# Design review: a nanobody against a TetR/AcrR family regulator

## The starting design

The target was a TetR/AcrR family transcriptional regulator from Nocardiopsaceae. All structures and outcomes here were predicted by computation, and none was measured experimentally.

Target sequence: MGTSRIGAPAPATDPDRPALPPMRRDAEDNRRRILRAAHECFRERGLDLPMAAVARRSGVGTATLYRRFPTKDALVMELFADSAAQYENVFDAALAHADPWRGMEYALRRCSILQVEGRVCSPEFAARFPSHAERHAREGREKLAAVLDRARGAGVVRAGITTDDVEMLFEAVGGLAASAEPHRRAQRLVSHLLASFAA

Starting nanobody: QVQLAESGGGLVQPGGSLRLSCSASGGYTFGGVVGWYRQAPGKQRELVASINFIGGGTTNYADSVKGRFTISRDNVEKRVYLEMNNLKPEDTAVYYCNAQGPFSLYWGQGTQVTVSS

Here is the predicted structure of the unmutated complex.
Amino acid sequence: MGTSRIGAPAPATDPDRPALPPMRRDAEDNRRRILRAAHECFRERGLDLPMAAVARRSGVGTATLYRRFPTKDALVMELFADSAAQYENVFDAALAHADPWRGMEYALRRCSILQVEGRVCSPEFAARFPSHAERHAREGREKLAAVLDRARGAGVVRAGITTDDVEMLFEAVGGLAASAEPHRRAQRLVSHLLASFAA
Amino acid sequence: QVQLAESGGGLVQPGGSLRLSCSASGGYTFGGVVGWYRQAPGKQRELVASINFIGGGTTNYADSVKGRFTISRDNVEKRVYLEMNNLKPEDTAVYYCNAQGPFSLYWGQGTQVTVSS
């Protein structure tokens, strides 16, 4: 990655001028603030993602919001991609773990946090991008199955535990999101279910 | 594997009523988020009504159907329904059942609803 030193700014007409780190950092900071605000708005309001409310929640101006996300569809797709990447990173790390039990434990605990935080496919995304929504669910289920298959193949998980059993765990965990201390309660529930999965 | 099946569509006059039903194969129970979506020719699919069974059965409706449509579940028969009253020509579309879990998303094949005089 080519970056120039910031000390002596190049003239405005220099064709070789790289993007300055402060400008790039400001844009990425605004992106993260906007996505966090959008996530919270979706979780609170469900079907409607009001762009003005997102701008207000994020602390950016409306012009800044539309400059980064020219349409609601662009914002919705980026929010979905952000959530999908978080799940993918969890599963990749779980599959890379040398100990299959520890890998599965990591996946279940980290995915439970994401579920409690409402990192789920929104109805608006499913309506606008039904094929992307279906593919994401399939890919995640395949990786979850791979994590479980590895643990069962190593003899550390009972042979009768299925991917459906794990999905029911996540459904139950998601139900804790509105409760008191949802992260703590989710981790406690996962601990009990992990104990029941052990061979 | 899991297949959703819609029924209850058809041709109806403006002001009429229909009841759509969604069932699932493979022993699937509707325990997560279930929605009815519709897609008119040349338009994007849109959410019509949803029910989130996790967290107390919260429902949501599109503004265009509020007060006219009702989503519900029958736990004994393991079906989800959409009651559609006071139908308008603008409600003409293919209606799809959708069921979502954390790592699952299923669509039905769709059922046609046509509202015309």

Numbering is sequential along each chain, and residues belong to the nanobody unless marked as the target's.

CDR3 supplied much of the starting interface. Phe103 sat in a largely hydrophobic pocket formed by target Tyr87, Phe91, Cys111, Gly140, Arg141, Leu144 and Phe170, with Pro102 alongside. Leu105 rested on target Ala133 and Glu134, while framework Tyr37 and Leu47 met target Ala127 and Pro123, respectively. Each variant was built from and compared with the best design so far, called the template.

## The pocket and its surroundings

The first variant changed Val33 to Ala, Ile54 to Asn and Pro102 to Leu. Val33 had no consistent partner, Ile54 touched target Glu171, and Pro102 lay against target Gln115, Glu167, Phe170 and Glu171. It scored above the start and became the template. Ala33 met target Pro123, Asn54 hydrogen-bonded to target Gln115, and Leu102 reached target Tyr87. Leucine may have filled the pocket's edge better, though no change was tested alone.

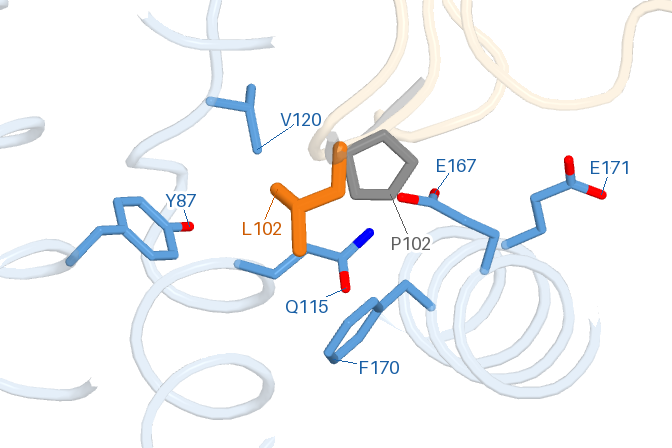
Pro102 to Leu near target Tyr87, Gln115 and Phe170, with the old side chain gray, the new one orange and target residues blue. In every panel, a dashed line is a polar contact in that particular model; the text follows the consensus of the predictions, so the two can differ.

Next came Leu102 to Ala, Phe103 to Trp and Tyr106 to His. Leu102 had touched target Tyr87, Gln115 and Phe170, Phe103 occupied the pocket, and Tyr106 grazed target Arg141. The result scored far below the template. Trp103 kept the pocket contacts, but Ala102 offered only a backbone hydrogen bond to target Glu167, and His106 found no partner. Lost leucine packing was a plausible cost.

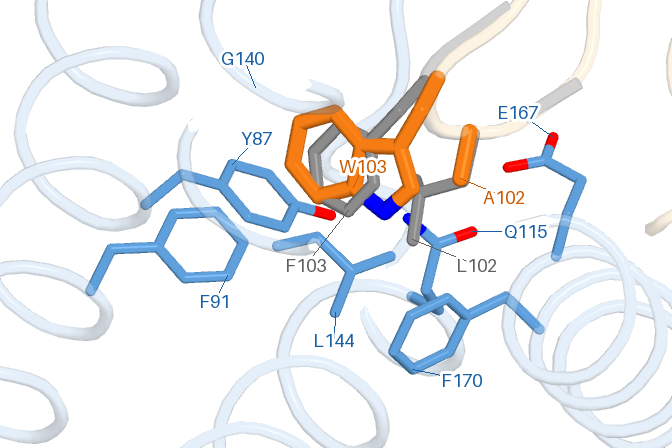
Phe103 to Trp and Leu102 to Ala among target Tyr87, Phe91, Gln115 and Phe170.

Gly55 to Ile was paired with Gln100 to Met. Gly55 had skimmed target Ala178, and Gln100 had hydrogen-bonded to the backbone of target Cys121. Scoring above the template, this pair was carried forward. Ile55 met target Phe42 and Arg43, while Met100 lay along target Cys121, Ser122, Pro123 and Ala126. Added nonpolar contact at either site probably outweighed the lost bond.

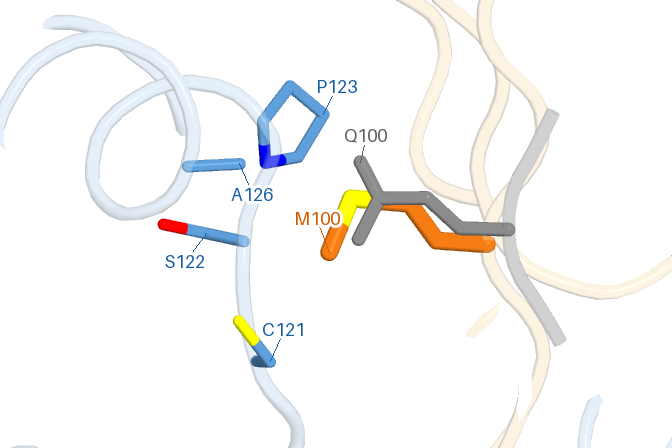
Gln100 to Met beside target Cys121, Ser122, Pro123 and Ala126.

## The loops around target Gln115, Glu167 and Glu171

Gly31 to Arg and Thr58 to Tyr replaced a residue brushing target Glu171 and one resting on target Arg45. This variant scored far below the template. Arg31 reached target Glu171, but Tyr28 and Thr29 lost their contacts with it, Asn54 lost its hydrogen bond, and Tyr58 hardly met target Arg45. The larger side chains may have displaced their neighbors despite an attractive charge pairing.

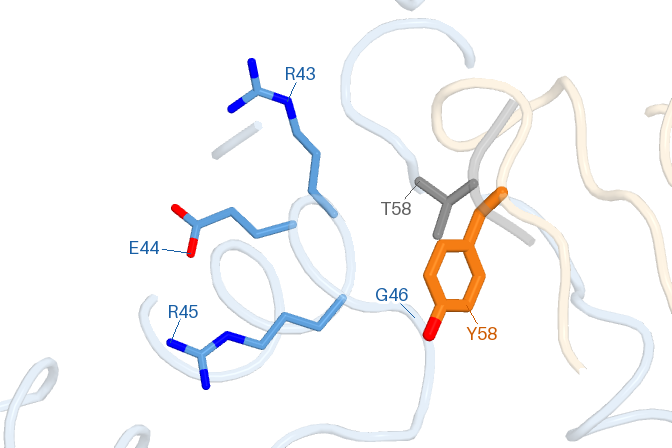
Thr58 to Tyr near target Arg43, Glu44, Arg45 and Gly46.

Ser104, only lightly touching target Ala137 and Glu167, was changed to Pro. On its own, this change scored far below the template. Pro104 remained peripheral, but Phe103 lost target Tyr87, Cys111 and Phe170. Proline restricts the backbone and lacks an amide hydrogen, so it probably distorted the loop that seated Phe103.

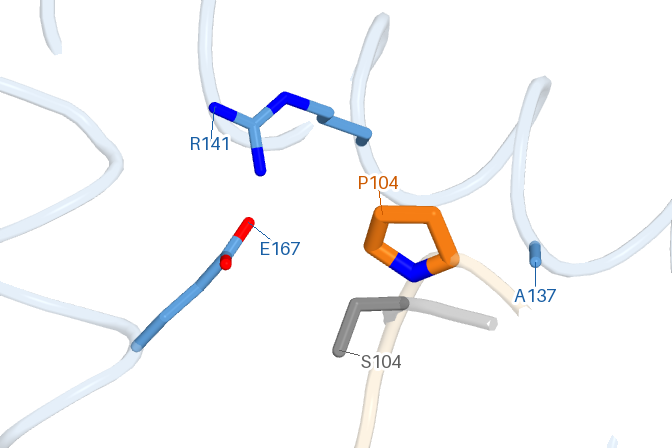
Ser104 to Pro beside target Ala137, Arg141 and Glu167.

Another variant combined Tyr28 to Phe, Ala33 to Arg and Leu102 to Pro. The old residues had touched target Glu171, target Pro123 and the pocket's edge, respectively. Its score fell far below the template's. The nanobody shifted, Phe28 had no lasting contact, and Pro102 did not reach target Tyr87. Crowding by Arg33 at target Pro123, the missing leucine, or both could have been responsible.

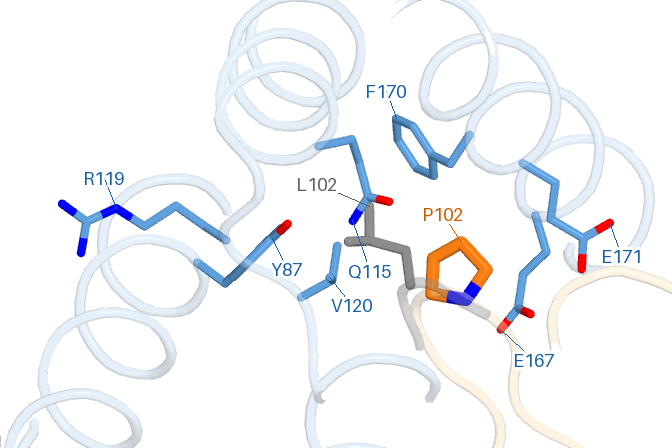
Leu102 to Pro near target Tyr87, Gln115, Phe170 and Glu171.

Asn54 to Leu, Gly56 to Glu and Tyr106 to Gly followed. Asn54 had bonded to target Gln115 and touched target Val120. Gly56 had grazed target Ala178, and Tyr106 had brushed target Arg141 and Glu167. Together the changes scored far below the template. The nanobody docked differently, with Leu54 on target Ala172 and the other two positions disengaged. Removing one glycine and adding another may have reshaped the loops.

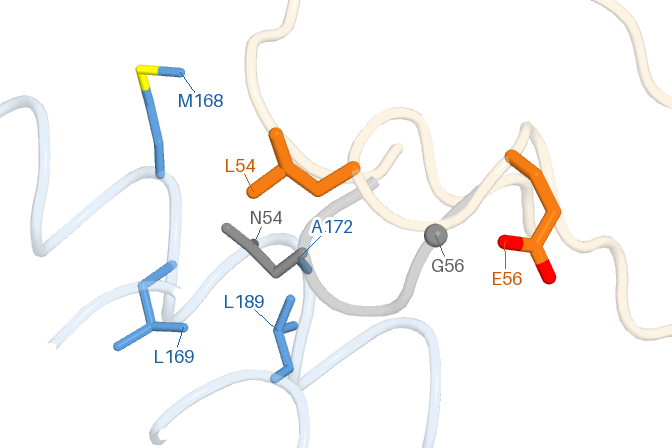
Asn54 to Leu and Gly56 to Glu near target Met168, Leu169, Ala172 and Leu189, with the old binder overlaid on the new pose.

Gly31 to His, Asn54 to Phe and Phe103 to Leu altered residues at target Glu171, target Gln115 and the pocket, respectively. The variant scored below the template. His31 and Phe54 met those same partners, without asparagine's hydrogen bond, while Leu103 touched only target Phe91, Gly140 and Leu144. The smaller side chain probably underfilled the pocket, although its effect was not isolated.

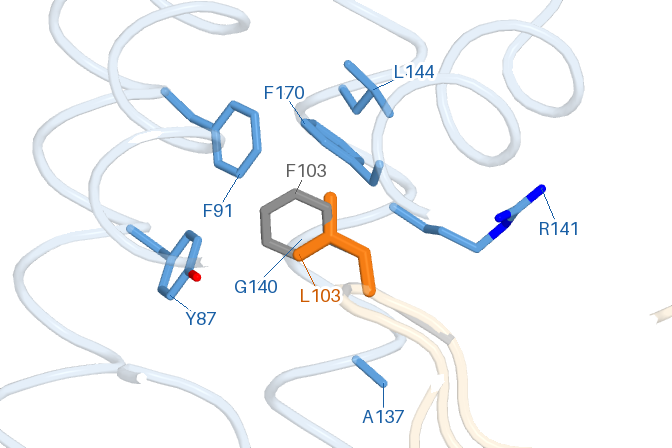
Phe103 to Leu among target Tyr87, Phe91, Gly140, Leu144 and Phe170.

## CDR1 and the flanks of CDR3

Thr29 to Lys, Met100 to Phe and Tyr106 to Glu came together. Thr29 had hydrogen-bonded to target Glu171, Met100 covered the patch around target Pro123, and Tyr106 skimmed target Arg141 and Glu167. The score came in below the template's. Phe100 kept methionine's partners, but Lys29 lost the bond and Glu106 made no stable contact. Either loss might have contributed.

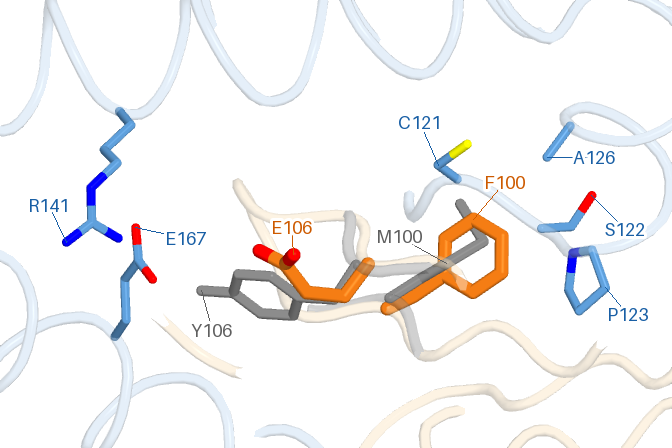
Met100 to Phe and Tyr106 to Glu with target Cys121, Pro123, Ala126, Arg141 and Glu167.

Tyr28, which leaned on target Glu171, was changed to Met. This scored about level with the template and was not kept. Met28 had no regular partner, while hydrogen bonds appeared from the Phe103 backbone to target Glu167 and from Trp107 to target Glu134. The tyrosine contact seemed dispensable or easily offset.

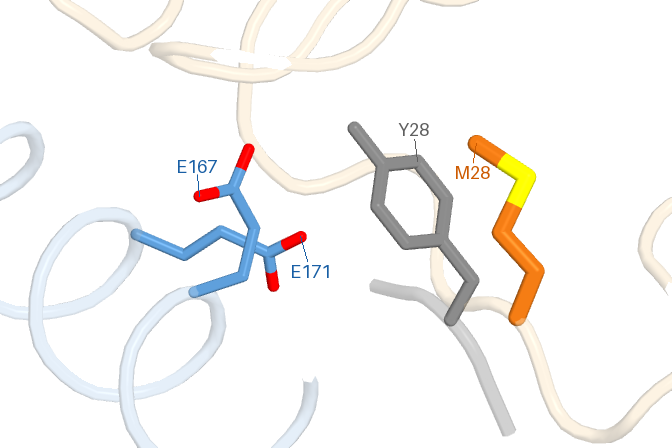
Tyr28 to Met near target Glu167 and Glu171.

Leu102 to Phe and Tyr106 to Asn replaced the leucine at the pocket's edge and a light contact with target Arg141 and Glu167. The pair scored below the template. Phe102 touched target Cys111 and Phe170, both of which Phe103 lost, and Asn106 was disengaged. The adjacent rings apparently competed for one pocket.

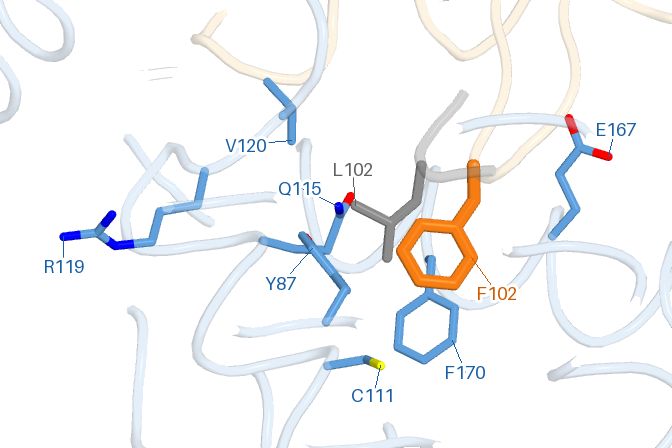
Leu102 to Phe among target Tyr87, Cys111, Gln115 and Phe170.

Leu102 to Met came with Leu105 to Phe, changing the same pocket edge and the residue on target Ala133 and Glu134. The score was essentially unchanged, so the template stayed. Met102 retained leucine's partners, suggesting that a flexible nonpolar chain suited the site. Phe105 added target Ala126, perhaps offset by losses elsewhere, including Phe103's contact with target Tyr87.

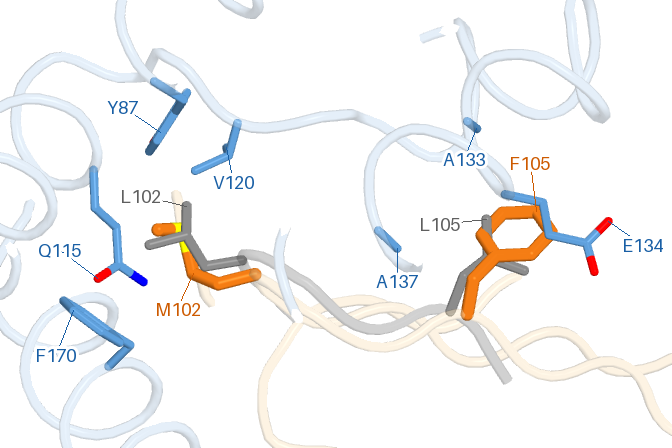
Leu102 to Met and Leu105 to Phe with target Tyr87, Gln115, Ala133, Glu134 and Phe170.

## CDR2 and the surface around target Val120

Thr29 to Asn and Asn52 to Leu replaced a hydrogen-bond partner of target Glu171 and a residue loosely adjoining target Phe42, Val120, Ser122 and Pro123. This combination scored below the template. Leu52 settled on target Pro123, but positions 29 and 54 lost their hydrogen bonds, and the new packing apparently did not compensate.

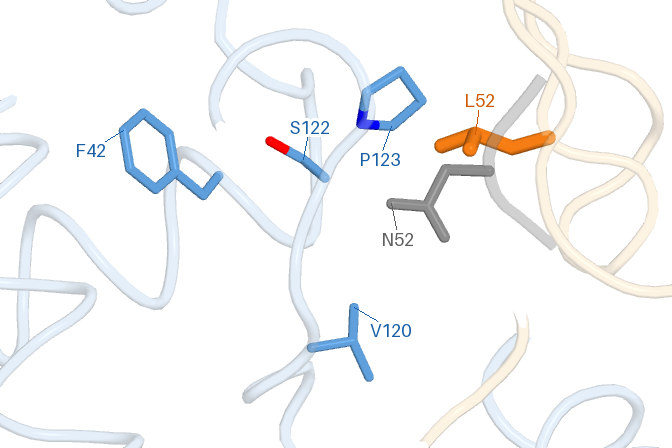
Asn52 to Leu near target Phe42, Val120, Ser122 and Pro123.

Asn54 to Leu was then made alone, replacing the residue that bonded to target Gln115 and touched target Val120. It scored above the template and was adopted. Leu54 made a backbone hydrogen bond to target Gln115, Ile55 and Leu102 gained target Val120, and Gly56 bonded backbone to backbone with target Gly174. Better seating of CDR2 probably outweighed CDR1's lost contacts with target Glu171. The earlier setback involving Leu54 therefore likely depended on the accompanying changes.

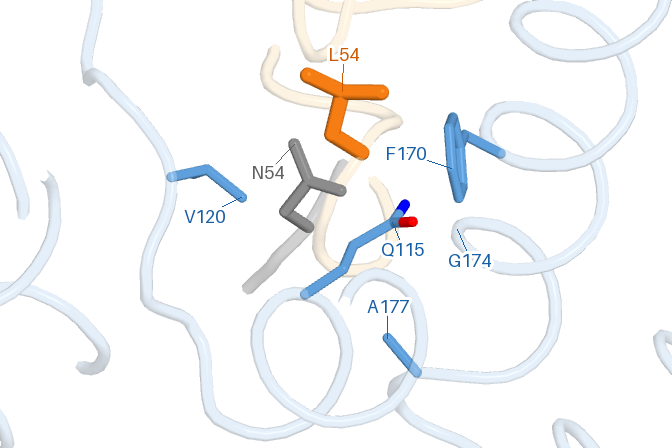
Asn54 to Leu beside target Gln115, Val120 and Gly174.

Leu54 to Phe and Leu102 to Tyr changed two residues meeting target Gln115, the latter also contacting target Tyr87, Val120, Glu167 and Phe170. The variant scored below the template. Both rings touched target Val120, but Tyr102 lacked target Tyr87, Gly56 lost its bond, and Phe103 lost target Cys111. The rings were probably too bulky together to preserve the fit.

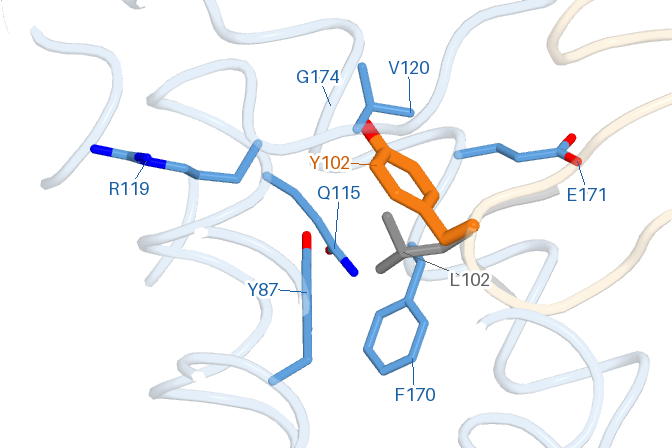
Leu102 to Tyr among target Tyr87, Gln115, Val120 and Phe170.

## The interface as a whole

The best design carried Val33 to Ala, Ile54 to Leu, Gly55 to Ile, Gln100 to Met and Pro102 to Leu. It scored far above the start, with a confidently predicted interface.

Final nanobody: QVQLAESGGGLVQPGGSLRLSCSASGGYTFGGAVGWYRQAPGKQRELVASINFLIGGTTNYADSVKGRFTISRDNVEKRVYLEMNNLKPEDTAVYYCNAMGLFSLYWGQGTQVTVSS

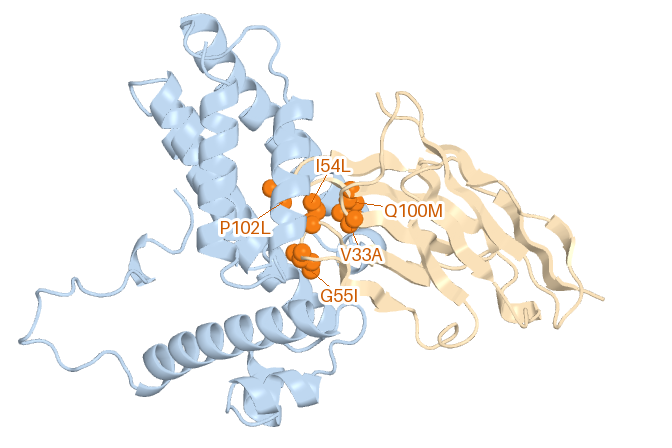
The final complex, with the target pale blue, the binder pale orange and side chains differing from the start as orange spheres.

The predictions favored Phe103 in the pocket lined by target Tyr87, Phe91 and Phe170, with a nonaromatic hydrophobic neighbor, Leu or Met, at 102. They favored Leu54, which came with Ile55 on target Val120 and Gly56 bonded to target Gly174. Small Ala33, flexible Met100 and framework Tyr37 and Leu47 covered the region around target Pro123, while nonpolar Leu105 covered target Ala133 and Glu134.

The clearest thing to avoid was proline at 104. Variants with rings at 54 or 102, Ala or Pro at 102, arginine at 31 or 33, or replacements for Phe103 or Tyr106 also scored lower, though always with several changes at once. Overall, the predictions favored added packing that left Phe103 seated and the neighboring loops room to fit.